# Tuning an antibody against a putative pre-16S rRNA nuclease

The target is a putative pre-16S rRNA nuclease from the unclassified Microgenomates group.

Target sequence: MKVLGLDYGRVRIGLAIAEGPLAMPLKTVLYFGDRNKIIQTLRQIVNEEQVERIVVGISEGIMAKESEQLADLLAKELDLPVSRIDETLTTVEAKRRLLEGGAGAMKRGKTIDAAAAAVILQYWLDQDR

Starting antibody Fv, with each chain numbered sequentially: VH: QVKLQQSGAEFVKAGASVKLSCKTSGYTDTVVFFHWVKQSPGQGLEWIGEIFEVSGNTNYNQKFKGKATLTVDKSSSTAYMHLNSLTSEDSAVYYCTSGNDEDFSWGQGTTVTVSS VL: DIELTQSPLSLPVSLGDQASISCTSSQSLENEFGPASLHWYLQKPGQSPKLLIYTVSYRASGVPDRFSGSGSGTDFTLKISRVEAADLGIYFCSQNFNGLTTFGGGTKLEIK

Predicted structure:
């Protein structure tokens, strides 16, 4: 089963993908405040990668509402199962690994968002299903 | 960066049709959409519509429904705009735009001149 | 349709001046999530438009920090802290809140 993980941001969305037990960073999407661009970009990726499920990280605070709205939009528009993961469950150890594991790639800034998405997806994959 | 190459200038008579093209280069696997924009001499910008490469779905400005038809050839990453029943009001520069996950670029423009 | 009204239509300046351009929307552009889908472009004479600012306040790659965008709801502003000759041209705002893009009428930044 091929699964796509998302880390919501107001400017960028980080993407990760898995076809087995391991999540891998995929890319970052600039959506320019345009939700149709998010939907069409993800539709393209879902088609190209043959994605069967989407996992959305649910943020804390004010961002929680926005990430939930993204999850609802994706469930409605992409006709795929959408799972939600509380991002606080991934926090301390995962952030430490992000800071340690991607120094060269982190200089571009894009891999931070994609790496965060991979942590969210990996947490979901590791849960009892 | 996505780079956009548009087809050359068109000089046509009223009543004719033209088909404009916009070819991408660079990161073609990240191109998701094309927009078309009209700029008449001495005037502002008018959005004509958009087309999504994978689905072929289109969204048009109501003003241009029936005038413009957008298509895309996925294998060449080339977008097309067909303008029918041309009048002098269709004389303009036509831009395509496209973007990827890092950038949003405009083509160089194609001038269409419609003579009576 | 969402109309965008730019003000002023023409803005004469001396080099080194601060410039401010307004874009007002006929209805709120507040998104259900994320910042408003409001963008700014510069078109220099004989060239295609180029993106300056996206989603209200974010500078496009290579855009100097003397350009800044701000605003919310219906009222948006582009500021240039110190105008240079390379900044002359026509500035457009755009929005795509409901998936239908519209442009402002443009503001010509020119020398007094």
């Amino acid at each position: 089963m091929k699964v796509l993980g998302l880390d919501y941001g107001r400017v960028r969305i980080g993407l990760a993908i898995a076809e087995g037990p391991l999540a891998m960073p995929l890319k970052t999407v600039l959506y320019f405040g345009d939700r149709n661009k998010i939907i069409q970009t993800l539709r393209q990726i879902v088609n190209e990668e043959q994605v069967e499920r989407i996992v959305v990280g649910i943020s804390e605070g004010i961002m929680a509402k926005e990430s939930e709205q993204l999850a609802d939009l994706l469930a409605k528009e992409l006709d795929l199962p959408v799972s939600r993961i509380d991002e606080t469950l991934t926090t301390v150890e995962a952030k430490r690994r992000l800071l340690e594991g991607g120094a060269g790639a982190m200089k571009r800034g894009k891999t931070i968002d994609a790496a965060a998405a991979a942590v969210i997806l990996q947490y979901w994959l590791d849960q009892d299903r | 960066q996505v780079k956009l190459q548009q087809s050359g200038a068109e000089f046509v008579k009223a009543g004719a049709s033209v088909k404009l093209s916009c070819k991408t280069s660079g990161y073609t696997d990240t191109v998701v959409f094309f927009h078309w924009v009209k700029q008449s001499p001495g005037q502002g910008l008018e959005w004509i519509g958009e087309i999504f490469e994978v689905s072929g779905n289109t969204n048009y400005n109501q003003k241009f429904k029936g005038k413009a038809t957008l298509t895309v050839d996925k294998s060449s990453s080339t977008a097309y705009m067909h303008l029918n029943s041309l009048t002098s009001e269709d004389s303009a520069v036509y831009y395509c735009t496209s973007g990827n996950d890092e950038d949003f670029s405009w083509g160089q423009g194609t001038t269409v001149t419609v003579s009576s | 349709d969402i109309e965008l009204t730019q003000s002023p239509l023409s803005l004469p300046v001396s080099l080194g001046d601060q410039a401010s351009i307004s874009c007002t929307s006929s209805q709120s552009l507040e998104n259900e999530f994320g910042p408003a889908s409001l963008h700014w472009y510069l078109q220099k004479p004989g060239q295609s438009p180029k993106l300056l600012i996206y989603t209200v306040s974010y500078r496009a790659s290579g855009v100097p920090d003397r350009f800044s965008g701000s605003g919310s709801g219906t009222d948006f502003t582009l500021k240039i802290s110190r105008v240079e000759a390379a900044d002359l041209g026509i500035y457009f705002c755009s929005q795509n809140f409901n998936g239908l893009t519209t442009f402002g009428g443009g503001t010509k930044l020119e020398i007094k």

Every structure and binding outcome here is a computed prediction, and none has been measured.

## Step 1: Light-chain Glu32Thr

Light-chain Glu32, in CDR-L1, forms a salt bridge with the target's Arg35. Changing it to threonine leaves predicted binding about the same, so the starting design remains the running best.

Thr32 gives up the salt bridge and makes a backbone hydrogen bond to the target's Gln69. The charge pair appears replaceable.

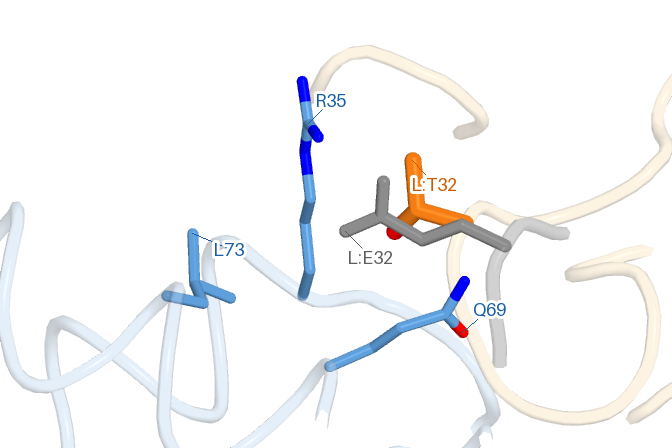
Light-chain Glu32Thr with target Arg35, Gln69 and Leu73; in close-ups the old side chain is gray, the new one orange and target residues blue. Throughout, dashed lines are the polar contacts of just the one model drawn; the text counts only contacts that most of the models share.

## Step 2: Light-chain Gly34Gln

In the same loop, Gly34 hydrogen-bonds through its backbone to the target's Tyr8. With glutamine here, the design ranks lower and is set aside.

The variant has no reliable pose, so its contacts cannot be read. Glycine fits tight spaces and unusual backbone turns, and glutamine may be a poor substitute in this setting.

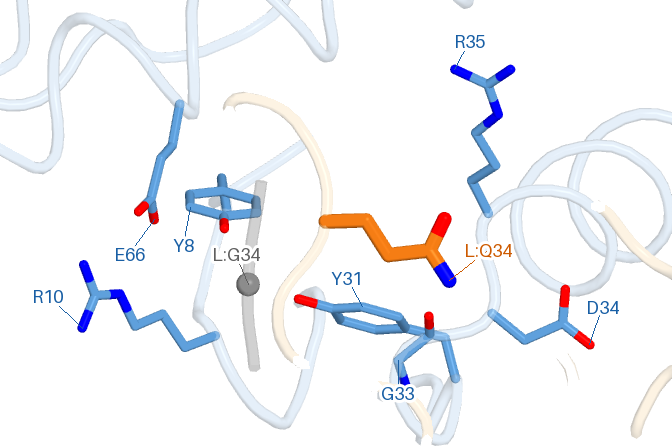
Light-chain Gly34Gln, laid onto the earlier design's pose, with target Tyr8, Arg10, Tyr31 and Glu66.

## Step 3: Heavy-chain Gly99Gln

Heavy-chain Gly99, in CDR-H3, has no consistent contact with the target. Glutamine at this position is predicted to improve binding, and the variant becomes the running best.

Gln99 rests against the target's Phe32, probably filling unused space beside the ring. Heavy-chain Asn100 gains a backbone hydrogen bond to target Lys37, and heavy-chain Phe33 reaches target Gln40, although the light-chain Glu32 salt bridge disappears.

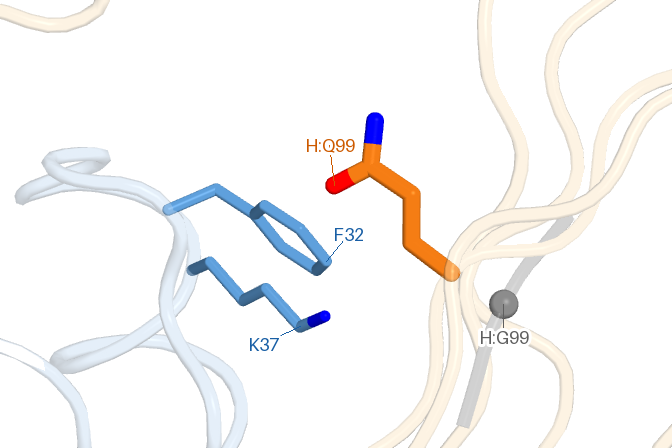
Heavy-chain Gly99Gln with target Phe32 and Lys37.

## Step 4: Heavy-chain Gln99Gly and light-chain Gly34Ile

Heavy-chain Gln99 lies against target Phe32, while the backbone of light-chain Gly34 now bonds to target Tyr8 and Glu66. Changing them to glycine and isoleucine, respectively, makes predicted binding far weaker. Neither mutation is kept.

No dependable pose emerges. The pair undoes the previous gain and puts a branched side chain into CDR-L1, so both may contribute.

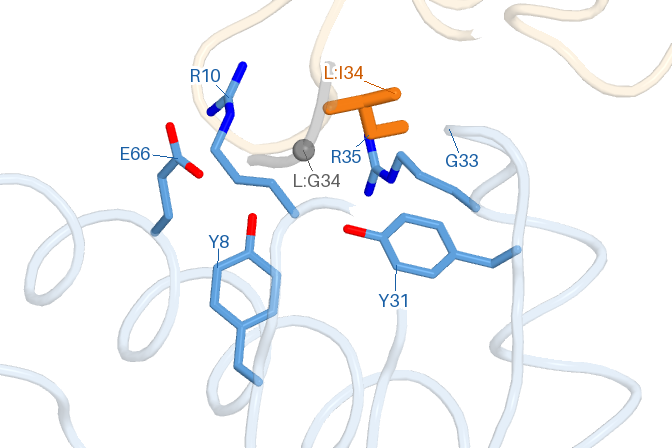
Light-chain Gly34Ile, laid onto the earlier design's pose, with target Tyr8, Arg10, Tyr31 and Glu66.

## Step 5: Light-chain Gly34Ser

Serine alone now replaces the glycine whose backbone bonds to target Tyr8 and Glu66. The calculation strongly disfavors it, and Gly34 stays.

Ser34 only grazes the target, and the pose shifts. Heavy-chain Glu50 gains a salt bridge to target Lys37, but heavy-chain Asn100 loses its bond to that lysine and light-chain Phe33 leaves target Leu70. In this design, even a small side chain seems enough to unseat the loop.

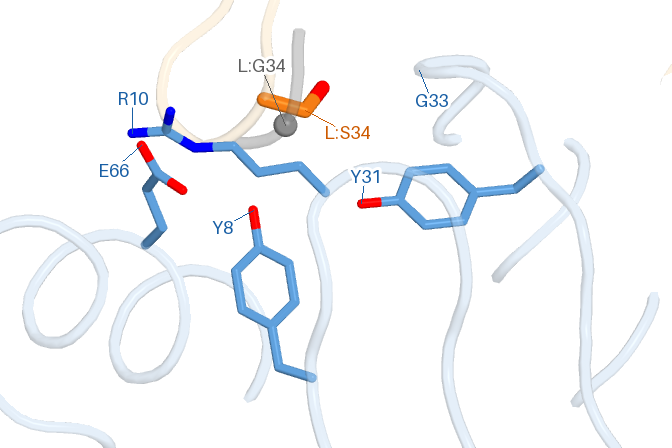
Light-chain Gly34Ser with target Tyr8, Arg10, Tyr31, Gly33 and Glu66.

## Step 6: Heavy-chain Val54Ala and Asn100Glu

Val54, in CDR-H2, touches the target's Gln44, and Asn100 has its backbone bond to the target's Lys37. With alanine and glutamate in their places, the design is expected to be a stronger binder and takes over as the running best.

Ala54 still reaches Gln44, and Glu100 forms a salt bridge with Lys37. Heavy-chain Gln99 adds a backbone bond to the same lysine, and light-chain Glu32 pairs with target Arg35 again. Matching the lysine's positive charge is a plausible explanation, but neither mutation is tested alone.

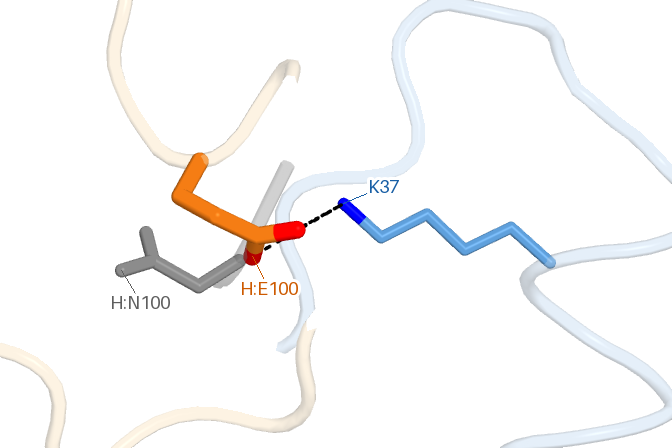
Heavy-chain Asn100Glu with target Lys37.

## Step 7: Heavy-chain Val31Ile and light-chain Gly34Ser

Heavy-chain Val31, in CDR-H1, contacts target Thr41, and light-chain Gly34 has a backbone bond to target Glu66. Isoleucine and serine together rank about level with the running best and are not adopted.

Ile31 extends to target Gln44 as well, while Ser34 settles against target Tyr31. The isoleucine may offset a cost from serine, or the updated heavy chain may make serine easier to accommodate. Either way, serine's effect seems to depend on context.

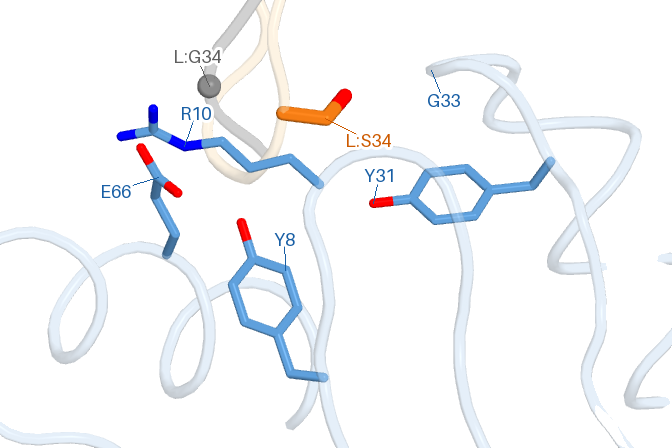
Light-chain Gly34Ser with target Tyr8, Arg10, Tyr31, Gly33 and Glu66.

## Step 8: Heavy-chain Val31Tyr

Val31, with its contact to target Thr41, is next changed to tyrosine. Predicted binding is stronger, making this the new running best.

Tyr31 lies along the target helix at Thr41, Gln44, Ile45 and Glu48, hydrogen-bonds to Glu48, and reaches Lys27 on a nearby strand. Heavy-chain Asp29 also gains a salt bridge to Lys27. A broad ring with a polar tip likely suits this mix of greasy and charged surface, which valine is too short to cover.

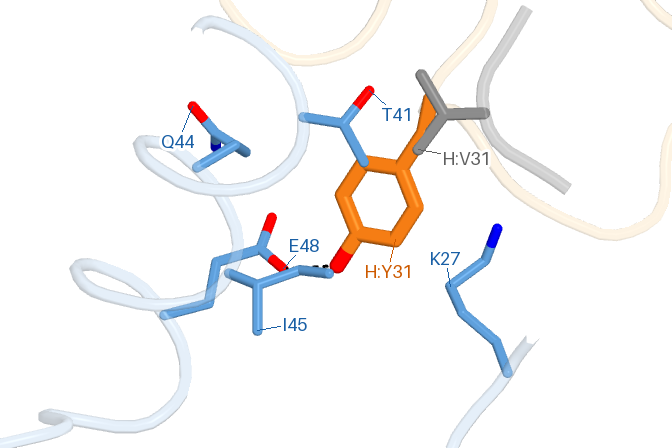
Heavy-chain Val31Tyr with target Lys27, Thr41, Gln44, Ile45 and Glu48.

## Step 9: Light-chain Phe33Ile and Tyr54Phe

Light-chain Phe33 nestles among the target's Tyr8, Arg35, Ile38, Glu66, Gln69, Leu70 and Leu73, while framework residue Tyr54 touches target Phe32. Swapping in isoleucine and phenylalanine makes little difference to predicted binding, so the running best stands.

Ile33 retains Tyr8, Gln69, Leu70 and Leu73. Phe54 keeps Phe32 and adds target Val11. Both replacements are hydrophobic, which probably preserves the packing that matters.

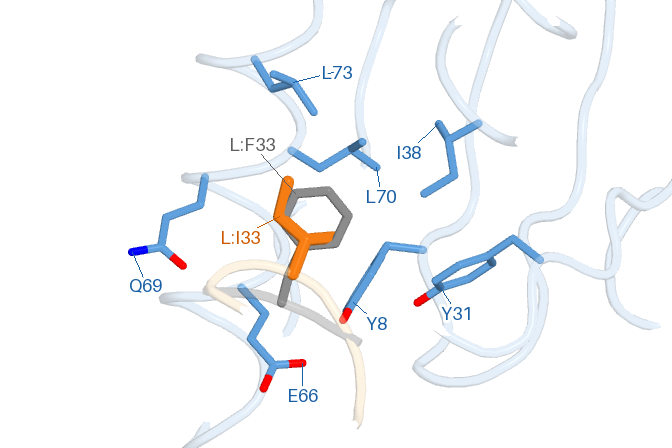
Light-chain Phe33Ile with target Tyr8, Ile38, Gln69, Leu70 and Leu73.

## Step 10: Light-chain Phe33Leu

Leucine alone replaces the ring in that pocket around target Tyr8 and Leu70. The ranking hardly moves, and Phe33 is retained.

Leu33 touches Leu70 and makes a backbone bond to Tyr8, while light-chain Gly34 loses its backbone bonds. Heavy-chain Glu102 picks up a salt bridge to target Arg12, which may compensate. An aromatic ring does not appear essential here.

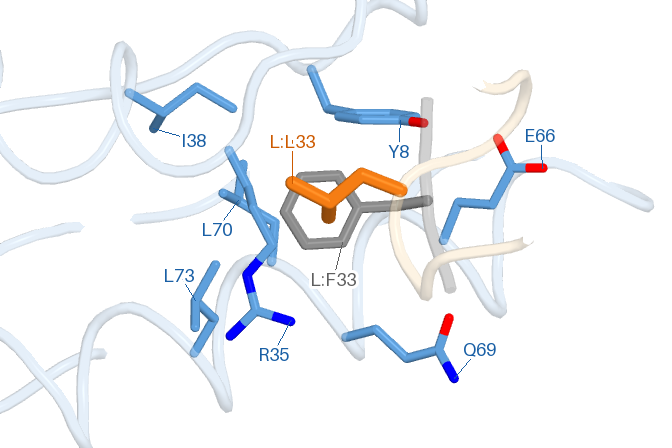
Light-chain Phe33Leu with target Tyr8, Arg35, Ile38, Leu70 and Leu73.

## Step 11: Heavy-chain Asp29Ile

Asp29, in CDR-H1, holds the salt bridge to target Lys27. The calculation neither favors nor disfavors isoleucine, and the mutation is not carried forward.

Ile29 makes no lasting target contact. The lost bridge therefore seems to contribute little, as is common for charge pairs exposed to water.

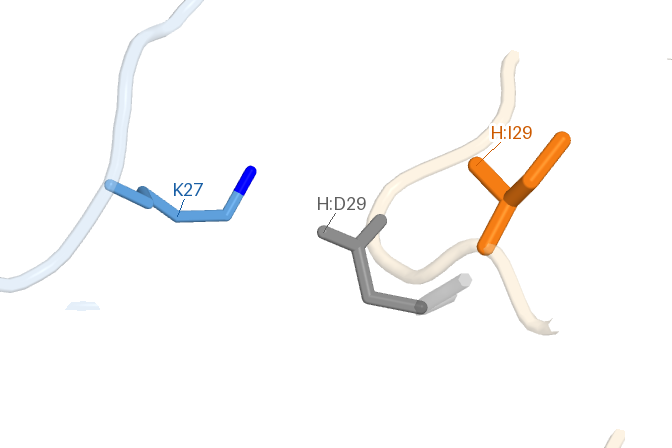
Heavy-chain Asp29Ile with target Lys27.

## Step 12: Heavy-chain Phe33Ile and light-chain Gly99Ala

Heavy-chain Phe33 covers the target's Asn36, Lys37 and Gln40, while light-chain Gly99, in CDR-L3, just brushes target Asp34 and Asn36. The variant with isoleucine and alanine ranks far lower and is dropped.

Ile33 keeps only Lys37, and Ala99 presses against Asn36. Heavy-chain Tyr31 loses target Thr41 and switches its hydrogen bond from Glu48 to Glu49. Losing the flat ring, adding a methyl group near Asn36, or both may disturb the fit along this helix.

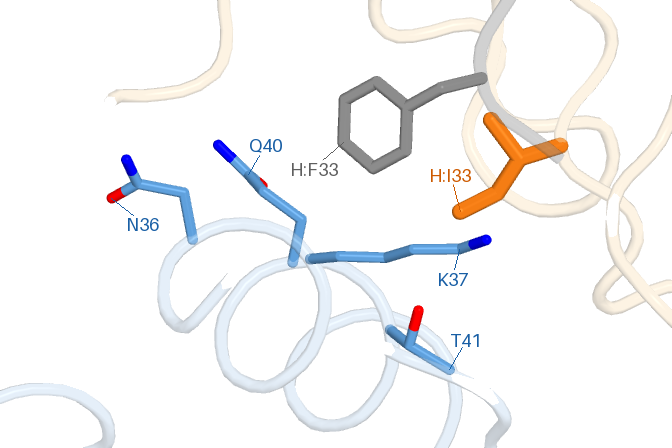
Heavy-chain Phe33Ile with target Asn36, Lys37, Gln40 and Thr41.

## Step 13: Light-chain Asn96Glu

Asn96, in CDR-L3, hydrogen-bonds to the target's Asp34. With glutamate, the design is expected to bind about as well as before, and the running best is unchanged.

Glu96 puts a negative charge near Asp34, which would normally be unfavorable. However, heavy-chain Glu50 is no longer close to that aspartate, and heavy-chain Glu102 pairs with target Arg12, so the effects may cancel.

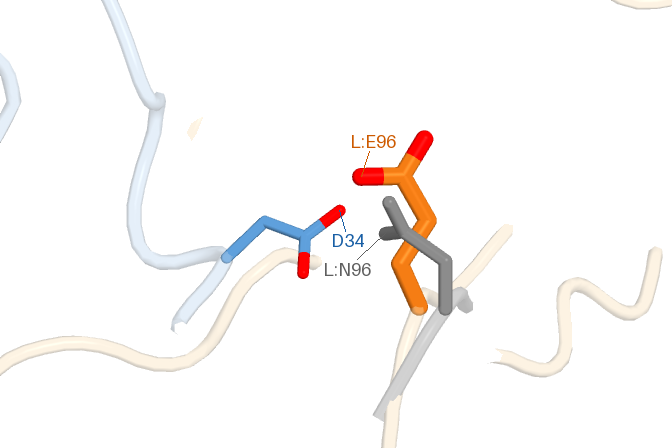
Light-chain Asn96Glu with target Asp34.

## Step 14: Heavy-chain Gln99His and Glu102Asp

Gln99 contacts target Phe32 and bonds through its backbone to target Lys37, while Glu102 only skims Phe32. Histidine and aspartate leave the ranking essentially unchanged, and neither is kept.

His99 preserves the Phe32 contact without the backbone bond, and Asp102 remains peripheral. Having a side chain against Phe32 may matter more than its exact identity.

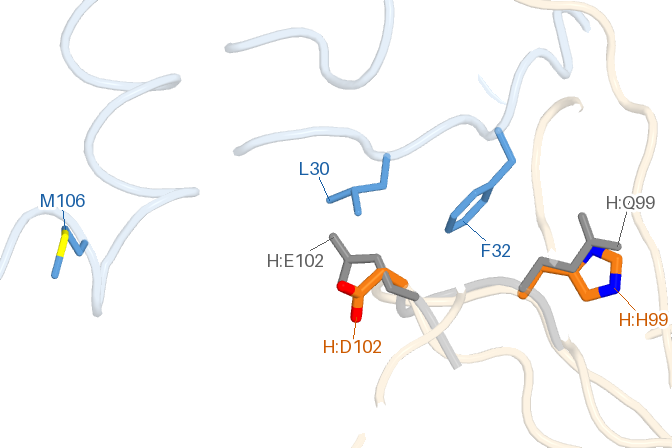
Heavy-chain Gln99His and Glu102Asp with target Leu30, Phe32 and Met106.

## The final design

The best design overall comes from step 8. It carries heavy-chain Val31Tyr, Val54Ala, Gly99Gln and Asn100Glu, ranks far above the start, and has a confidently predicted interface.

Final sequence: VH: QVKLQQSGAEFVKAGASVKLSCKTSGYTDTYVFFHWVKQSPGQGLEWIGEIFEASGNTNYNQKFKGKATLTVDKSSSTAYMHLNSLTSEDSAVYYCTSQEDEDFSWGQGTTVTVSS VL: DIELTQSPLSLPVSLGDQASISCTSSQSLENEFGPASLHWYLQKPGQSPKLLIYTVSYRASGVPDRFSGSGSGTDFTLKISRVEAADLGIYFCSQNFNGLTTFGGGTKLEIK

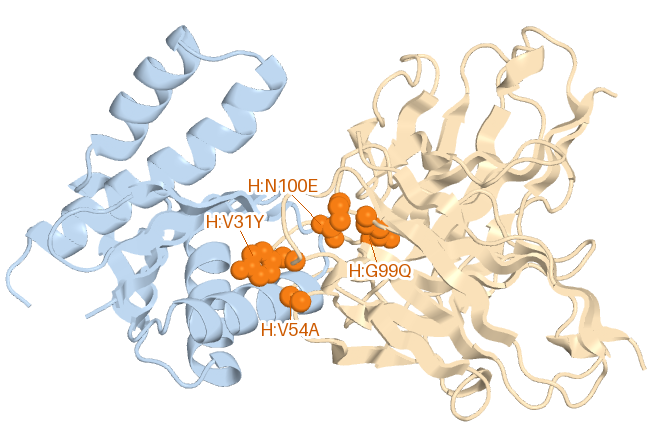
The final complex, with the target pale blue, the binder pale orange, and side chains that differ from the start as orange spheres.

## What this target wants from a binder

The predictions favor broad coverage of the target helix from Asn36 to Glu48. Heavy-chain position 31 does best with tyrosine, which both packs and hydrogen-bonds, while heavy-chain Phe33 and Phe52 add aromatic contacts. Target Phe32 favors a side chain at heavy-chain 99, with glutamine or apparently histidine serving. Target Lys37 pairs with glutamate at heavy-chain 100, a gain seen only together with Val54Ala.

The pocket around target Tyr8 and Leu70 accepts each hydrophobic residue tried at light-chain 33. Glycine is the safest choice at light-chain 34, since no variant replacing it ranks higher and most rank lower. The salt bridges from light-chain Glu32 and heavy-chain Asp29 look optional.

The calculations argue against bulk at light-chain 34, emptying heavy-chain 99, and combining heavy-chain Phe33Ile with light-chain Gly99Ala.